A lone phenylalanine sits among aspartates and glutamates on one helix of this target, a Flavobherium histidine kinase, beside a largely hydrophobic loop. The sequence may cover only one domain of the protein.

Target sequence: MTNLTIFYTDDDEDDLSFFEDAVESLPEKIQLKTYNGGDKLLVAIYNPPPTPHVVFLDLNMPGKNGFDVLTELRNSEKKDIPVIIFSTSNEPGIIEKCRLLGANLFITKPVLMKDIVKSIEHALRINWKEFVPDTKNFVYKS

Starting 72-residue minibinder: RRLRIDDPRDRERLVRAVRRFARVAAAQGMSPEEAEELLQEYLAERFGDVEFDLRDNPALRQFVAEYRRLRQ

The predicted pose of the binder on its target:
Amino acid sequence: MTNLTIFYTDDDEDDLSFFEDAVESLPEKIQLKTYNGGDKLLVAIYNPPPTPHVVFLDLNMPGKNGFDVLTELRNSEKKDIPVIIFSTSNEPGIIEKCRLLGANLFITKPVLMKDIVKSIEHALRINWKEFVPDTKNFVYKS
Amino acid sequence: RRLRIDDPRDRERLVRAVRRFARVAAAQGMSPEEAEELLQEYLAERFGDVEFDLRDNPALRQFVAEYRRLRQ
């Protein structure tokens, strides 16, 4: 009934599979949908059901990259969907760009699955309606 | 355990997993020694308890070669 739905988009099949394994290890009932490109993510967002409770979005994808997706979402009727950037980058300029474009949280991809699990658990505890990103709370490090 | 090292598809899964590990570890600035120690834990999480021998494990050989290249 109150299953949480997560969308995750990444062009790297190993990252998609690793994230899927992390979600399967969680005790919560989560509906996970994965997409291997930004266009496919956007089609899914614009054609519910399901509607994601939160989106994990990789930055570096061919074609429509994570910045393009974020920008389009924030200029659409789906502008309020929570978006977590999930990226190997830890460059401050990239992080700040994501914050200014309207991402809700930035997570540098952890190496180990246990840390991906912690990151998902953190995201599930956030009340996105009350969460206001600032320079102190925008980056999560597991 | 789902990984069968004698299966070509499972060997390819292992190679891709090691490549991901190398990219993430390098992005975090890990020394080669730190990365090698963590690699075993990473592979165990991903594929279960699999015994690896550097002489007989192309994924570990590829990791060492690729990681040294990235550090130069």
């Amino acid at each position: 009934m109150t299953n949480l739905t997560i969308f995750y988009t990444d062009d790297d099949e190993d990252d998609l599979s690793f994230f899927e394994d992390a979600v399967e290890s969680l005790p919560e009932k989560i509906q996970l949908k994965t997409y291997n490109g930004g266009d496919k993510l956007l089609v899914a967002i614009y054609n519910p059901p399901p509607t994601p409770h939160v989106v994990f979005l990789d930055l570096n994808m061919p074609g429509k990259n994570g910045f393009d997706v974020l920008t389009e979402l924030r200029n659409s009727e789906k502008k309020d969907i929570p978006v977590i950037i999930f990226s190997t980058s830890n460059e401050p300029g990239i992080i700040e760009k994501c914050r200014l474009l309207g991402a809700n949280l930035f997570i540098t991809k952890p190496v180990l699955m246990k840390d991906i699990v912690k990151s998902i658990e953190h995201a599930l505890r956030i009340n996105w309606k009350e969460f206001v990103p600032d320079t102190k709370n925008f980056v999560y490090k597991s | 355990r789902r990984l069968r090292i004698d299966d070509p598809r499972d060997r390819e899964r292992l190679v891709r997993a090691v490549r991901r590990f190398a990219r993430v570890a390098a992005a975090q600035g890990m020394s080669p020694e730190e990365a090698e120690e963590l690699l075993q834990e990473y592979l165990a999480e991903r594929f279960g308890d699999v015994e690896f021998d550097l002489r007989d494990n192309p994924a570990l050989r590829q990791f060492v070669a690729e990681y040294r290249r990235l550090r130069q």

That phenylalanine is F18, and the loop includes P110, V111 and L112, leading into a helix at M113 and K114. The binder meets this surface with its first two helices. All structures and changes in binding here come from computation, not experiment.

## Mutant 1: R20L/E45I/R55D

Binder R20, on helix 1, forms a salt bridge with target D15, lies against F18 and hydrogen-bonds to the P110 and V111 backbone. Binder E45, on helix 2, touches target L112 and M113 and bonds to the M113 and K114 backbone. Binder R55, in a loop, has no stable contact.

The calculation disfavors this mutant and cannot place it reliably. Losing the polar bonds at 20 and 45 is a plausible cause, though the edits cannot be separated.

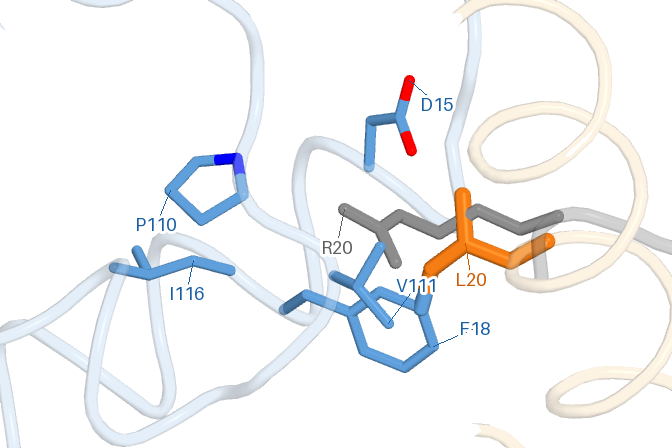
R20L near target D15, F18, P110 and V111, with the old side chain gray, the new one orange and target residues blue. Here and below, any dashes link polar atoms that lie close in one sampled model; the text counts only contacts that most of the models share.

## Mutant 2: R11Q/Q28H

On helix 1, R11 makes no lasting contact, while Q28 grazes target K109, P110 and V111.

Predicted affinity rises, and this becomes the working design. H28 rests against target T108 and hydrogen-bonds to the K109 backbone. Q11 stays unengaged, so the histidine, which offers both a flat ring and polar nitrogens, is the likelier contributor, although it is not tested alone.

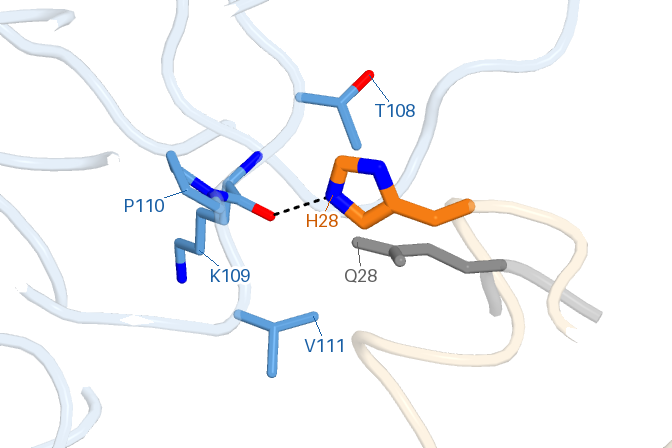
Q28H with target T108, K109, P110 and V111.

## Mutant 3: L38A

L38, on helix 2, nestles against target V111 and L112.

Predicted affinity falls, so leucine stays. A38 only brushes L112, suggesting that a methyl group is too short to cover this hydrophobic loop.

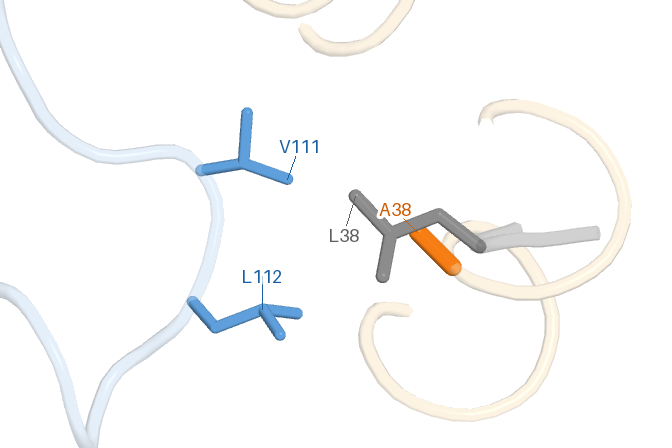
L38A beside target V111 and L112.

## Mutant 4: F21Y/E45Y

F21, on helix 1, touches target V111. E45 contacts target L112 and M113, bonding to the latter's backbone.

The pair is disfavored by the calculation. The binder shifts: Y21 meets target F18 and bonds to the M113 backbone, while Y45 bonds to target S25 and touches M113 and V117. Other contacts form along helix 1, but binder A27 leaves target T88 and H28 leaves T108 and K109. The new placement apparently gives up more than it gains.

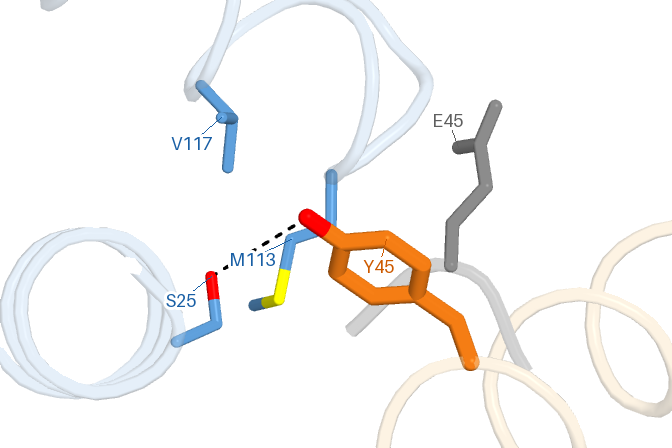
E45Y with target S25, M113 and V117, the old binder overlaid on the new pose.

## Mutant 5: M30L/L60F

Binder loop residue M30 skims target V111, and L60, on helix 3, has no regular partner on the target.

Predicted affinity is essentially unchanged, and neither edit is kept. Neither new residue engages the target, and a lost hydrogen bond from binder R46 to target S17 seems to matter little.

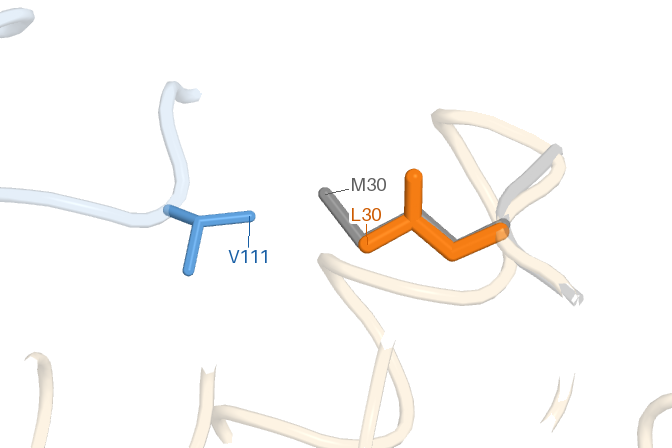
M30L near target V111.

## Mutant 6: E45I

This edit alone replaces the glutamate that lies against target L112 and M113 and bonds to the M113 backbone.

The calculation disfavors it. I45 finds no stable contact, and binder A27, H28 and E41 lose packing, although R13 gains salt bridges to target D21 and E24, and R16 reaches S17. Isoleucine's side chain cannot accept a hydrogen bond, which probably matters in this arrangement.

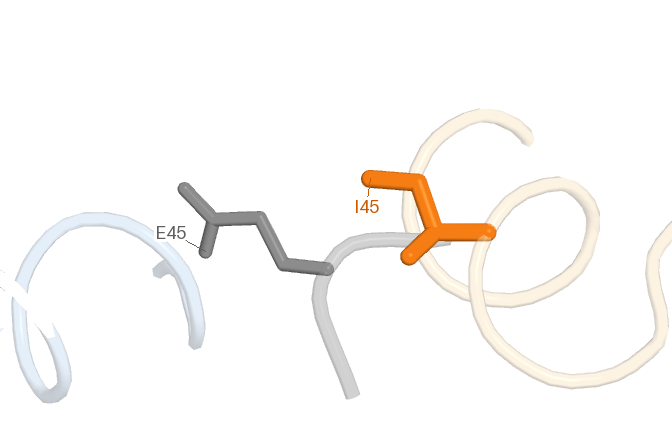
E45I, the old binder overlaid on the new pose, with no target residue close enough to draw.

## Mutant 7: H28F/Y42V

H28 touches target T108 and bonds to the K109 backbone. Y42, on helix 2, lies against target F18 and V111.

Predicted affinity falls sharply, and no dependable binding mode emerges. Phenylalanine lacks histidine's polar nitrogens and valine lacks tyrosine's reach, so either or both could be responsible.

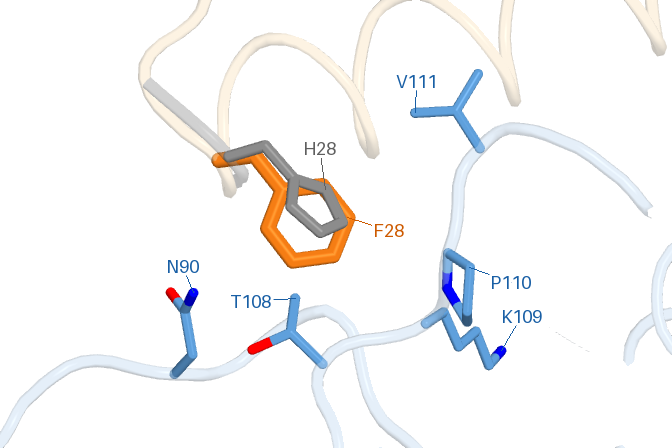
H28F overlaid on the earlier design's pose, near target N90, T108, K109, P110 and V111.

## Mutant 8: F21I

The working design is still R11Q/Q28H, in which F21 contacts target V111.

The edit is strongly favored by the calculation and is carried forward. I21 touches target F18 as well as V111. Binder R13 pairs with target D21 and E24, and R16 meets S17, while H28 leaves T108 and E45 loses L112 and its backbone bond. The smaller, branched side chain may let helix 1 settle closer to F18. Mutant 6 gains the same salt bridges, so they alone are unlikely to explain the result.

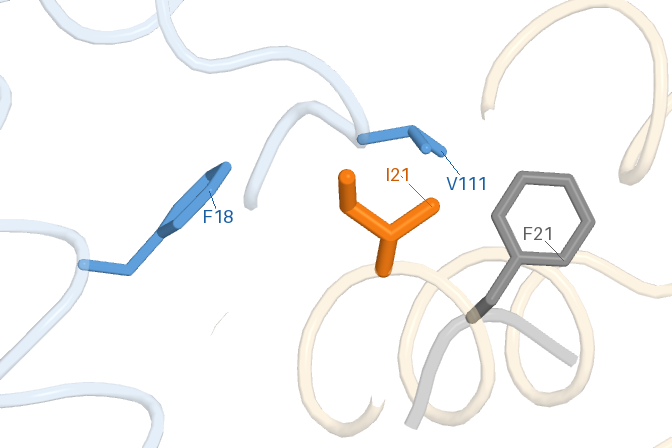
F21I with target F18 and V111.

## Mutant 9: R16D

R16, on helix 1, lies along target D14 and S17 and forms a salt bridge with D14.

There is a large fall in predicted affinity, and the binder's placement becomes uncertain. The likely reason is that an attraction to the acidic helix turns into repulsion.

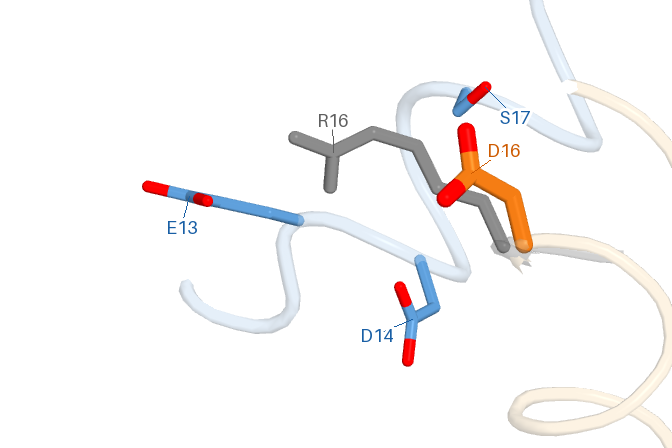
R16D near target E13, D14 and S17.

## Mutant 10: A25G/E45K

A25, on helix 1, sits against target V111, and E45 now only grazes target K114.

This combination is disfavored by the calculation. G25 hardly reaches V111, K45 has no steady partner, and binder I21, H28 and E41 lose some packing. Glycine may loosen the helix, and lysine may be repelled by K114.

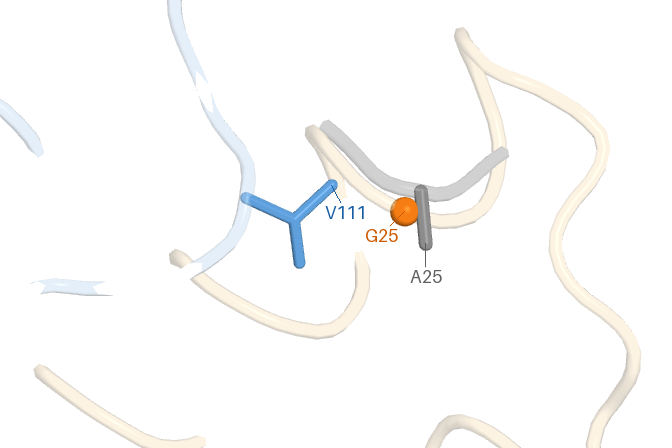
A25G beside target V111.

## Mutant 11: H28N

H28 currently rests on target T88 and bonds to the K109 backbone.

Predicted affinity falls, and histidine is retained. N28 merely brushes target V111, while binder I21 and A25 lose V111 and V24 loses T88. Asparagine, like the original glutamine, is polar but has no ring, which may be what steadies this end of helix 1.

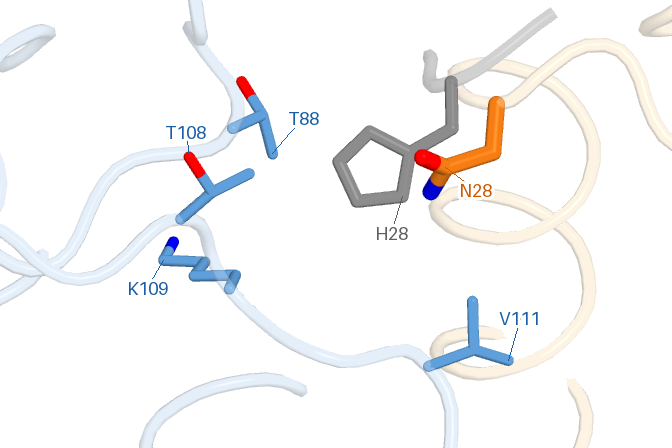
H28N with target T88, T108, K109 and V111.

## Mutant 12: E41D/E45I/R55E

E41, on helix 2, touches target L112 and forms a salt bridge with K114. E45 skims that same lysine, and R55 remains unengaged.

The calculation favors this mutant, and all three edits join the working design. D41 contacts target L112 and K114 and bonds to the M113 and K114 backbone, I45 lies against M113 and K114, and E55 makes no stable contact. Binder Y42 gains a hydrogen bond to target D21 and H28 reaches V111, while R16 and R20 lose some packing on the acidic helix.

Compare mutant 6, where E45I alone lowers predicted affinity. Aspartate suits the exposed backbone amides at the start of a helix, so D41 may take on the role E45 once had, freeing position 45 for hydrophobic contact. F21I is also present now, so this remains an inference.

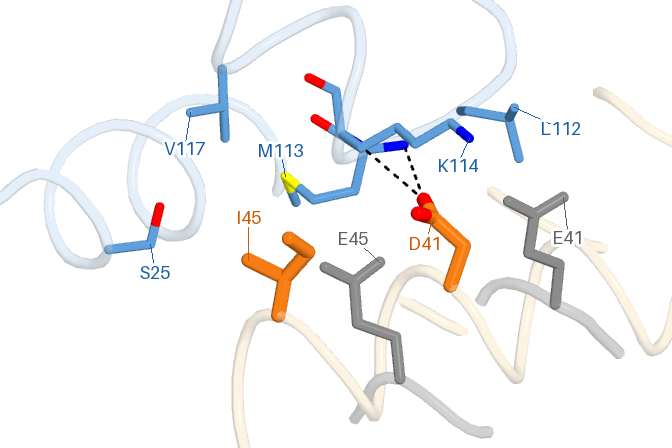
E41D/E45I with target S25, L112, M113, K114 and V117.

## Mutant 13: A25S/D41E

A25 no longer has a steady contact, while D41 holds the target's L112 to K114 stretch.

Predicted affinity falls, so both edits are dropped. S25 is unengaged, E41 keeps the backbone bonds and adds packing against M113, and binder R16 regains packing on target D14. These contacts do not explain the loss.

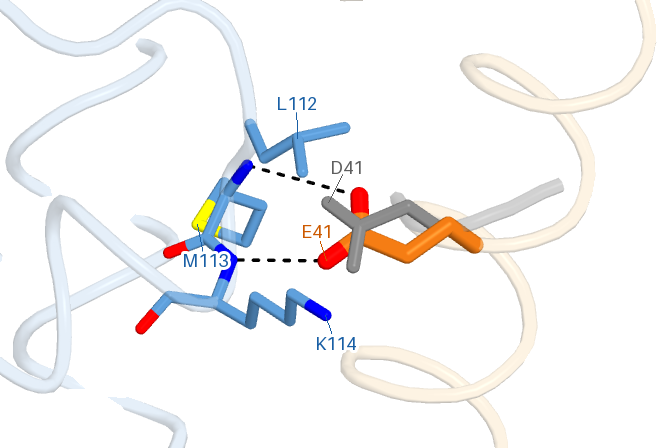
D41E with target L112, M113 and K114.

## Mutant 14: R2L/P32L

Neither R2, in the binder's opening loop, nor P32, on helix 2, consistently touches the target.

The calculation shows no real preference, and the working design stands. Both leucines also stay out of the interface, which probably accounts for the tie.

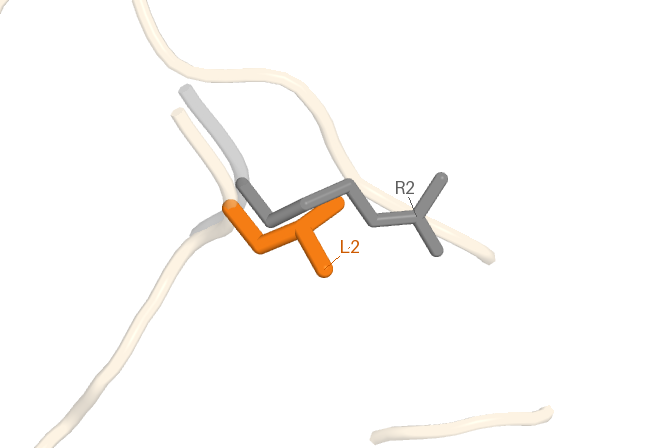
R2L, with no target residue near enough to draw.

## Mutant 15: R13W/E37Q

R13, on helix 1, forms salt bridges with target D21 and E24. E37, on helix 2, has no lasting contact.

The mutant is heavily disfavored by the calculation, which finds no convincing placement. Swapping a positive charge for a bulky neutral ring beside those acids is the likelier cause, though E37Q cannot be excluded.

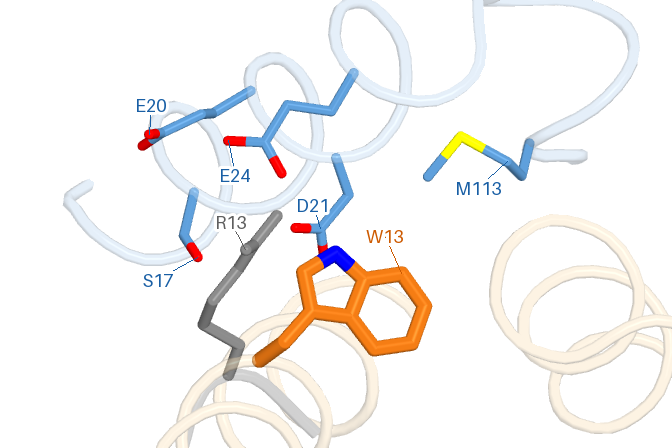
R13W overlaid on the earlier design's pose, near target S17, E20, D21, E24 and M113.

## Mutant 16: R2L/A25S/L70E

Binder R2, A25 and helix 3 residue L70 all lack stable target contacts.

Predicted affinity falls, and the edits are discarded. The replacements are equally unengaged, but binder L38 loses target V111. A25S also appears in mutant 13, hinting that serine's weaker helix preference has a cost, although L70E could instead disturb the fold.

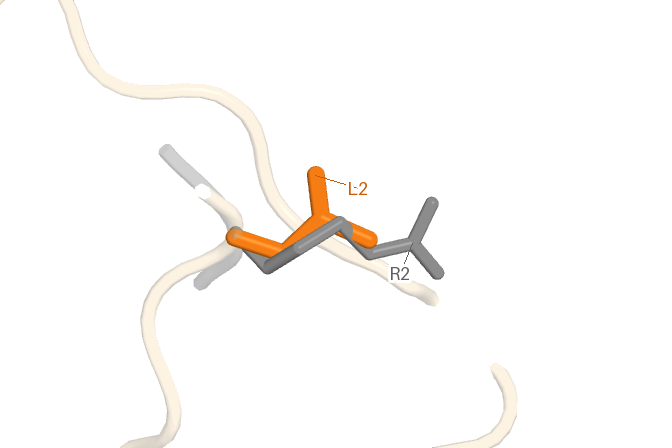
R2L in this mutant, with no target residue within drawing range.

## What this target wants

The best design overall is mutant 12, carrying R11Q/F21I/Q28H/E41D/E45I/R55E, with predicted affinity far above the starting design's.

Final sequence: RRLRIDDPRDQERLVRAVRRIARVAAAHGMSPEEAEELLQDYLAIRFGDVEFDLEDNPALRQFVAEYRRLRQ

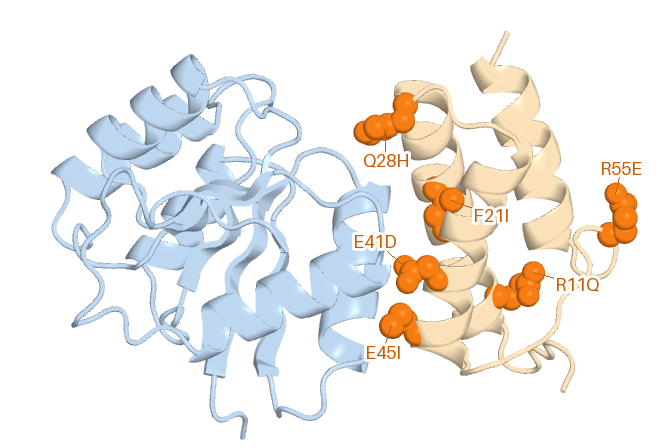
The final complex, with the target pale blue, the binder pale orange and side chains that differ from the start as orange spheres.

The predictions favor positive charge facing the acidic helix: binder R13, R16, R19, R20, R23 and R46 together pair with target D12, D14, D15, D21 and E24. They also favor snug hydrophobic cover, with A17, a branched I21 and a large Y42 around target F18, and V24, H28 and a full-length L38 over V111. At target M113 and K114, the preferred combination is a short carboxylate at 41 for the backbone and an aliphatic side chain at 45.

The calculations argue against replacing the interface arginines with acidic or hydrophobic residues, shrinking L38, or exchanging H28 for an amide. Evidence against shrinking Y42 or putting glycine or serine at 25 is weaker, since it comes only from combined edits. Isoleucine at 45 is favored only in a design where another residue satisfies the target's backbone.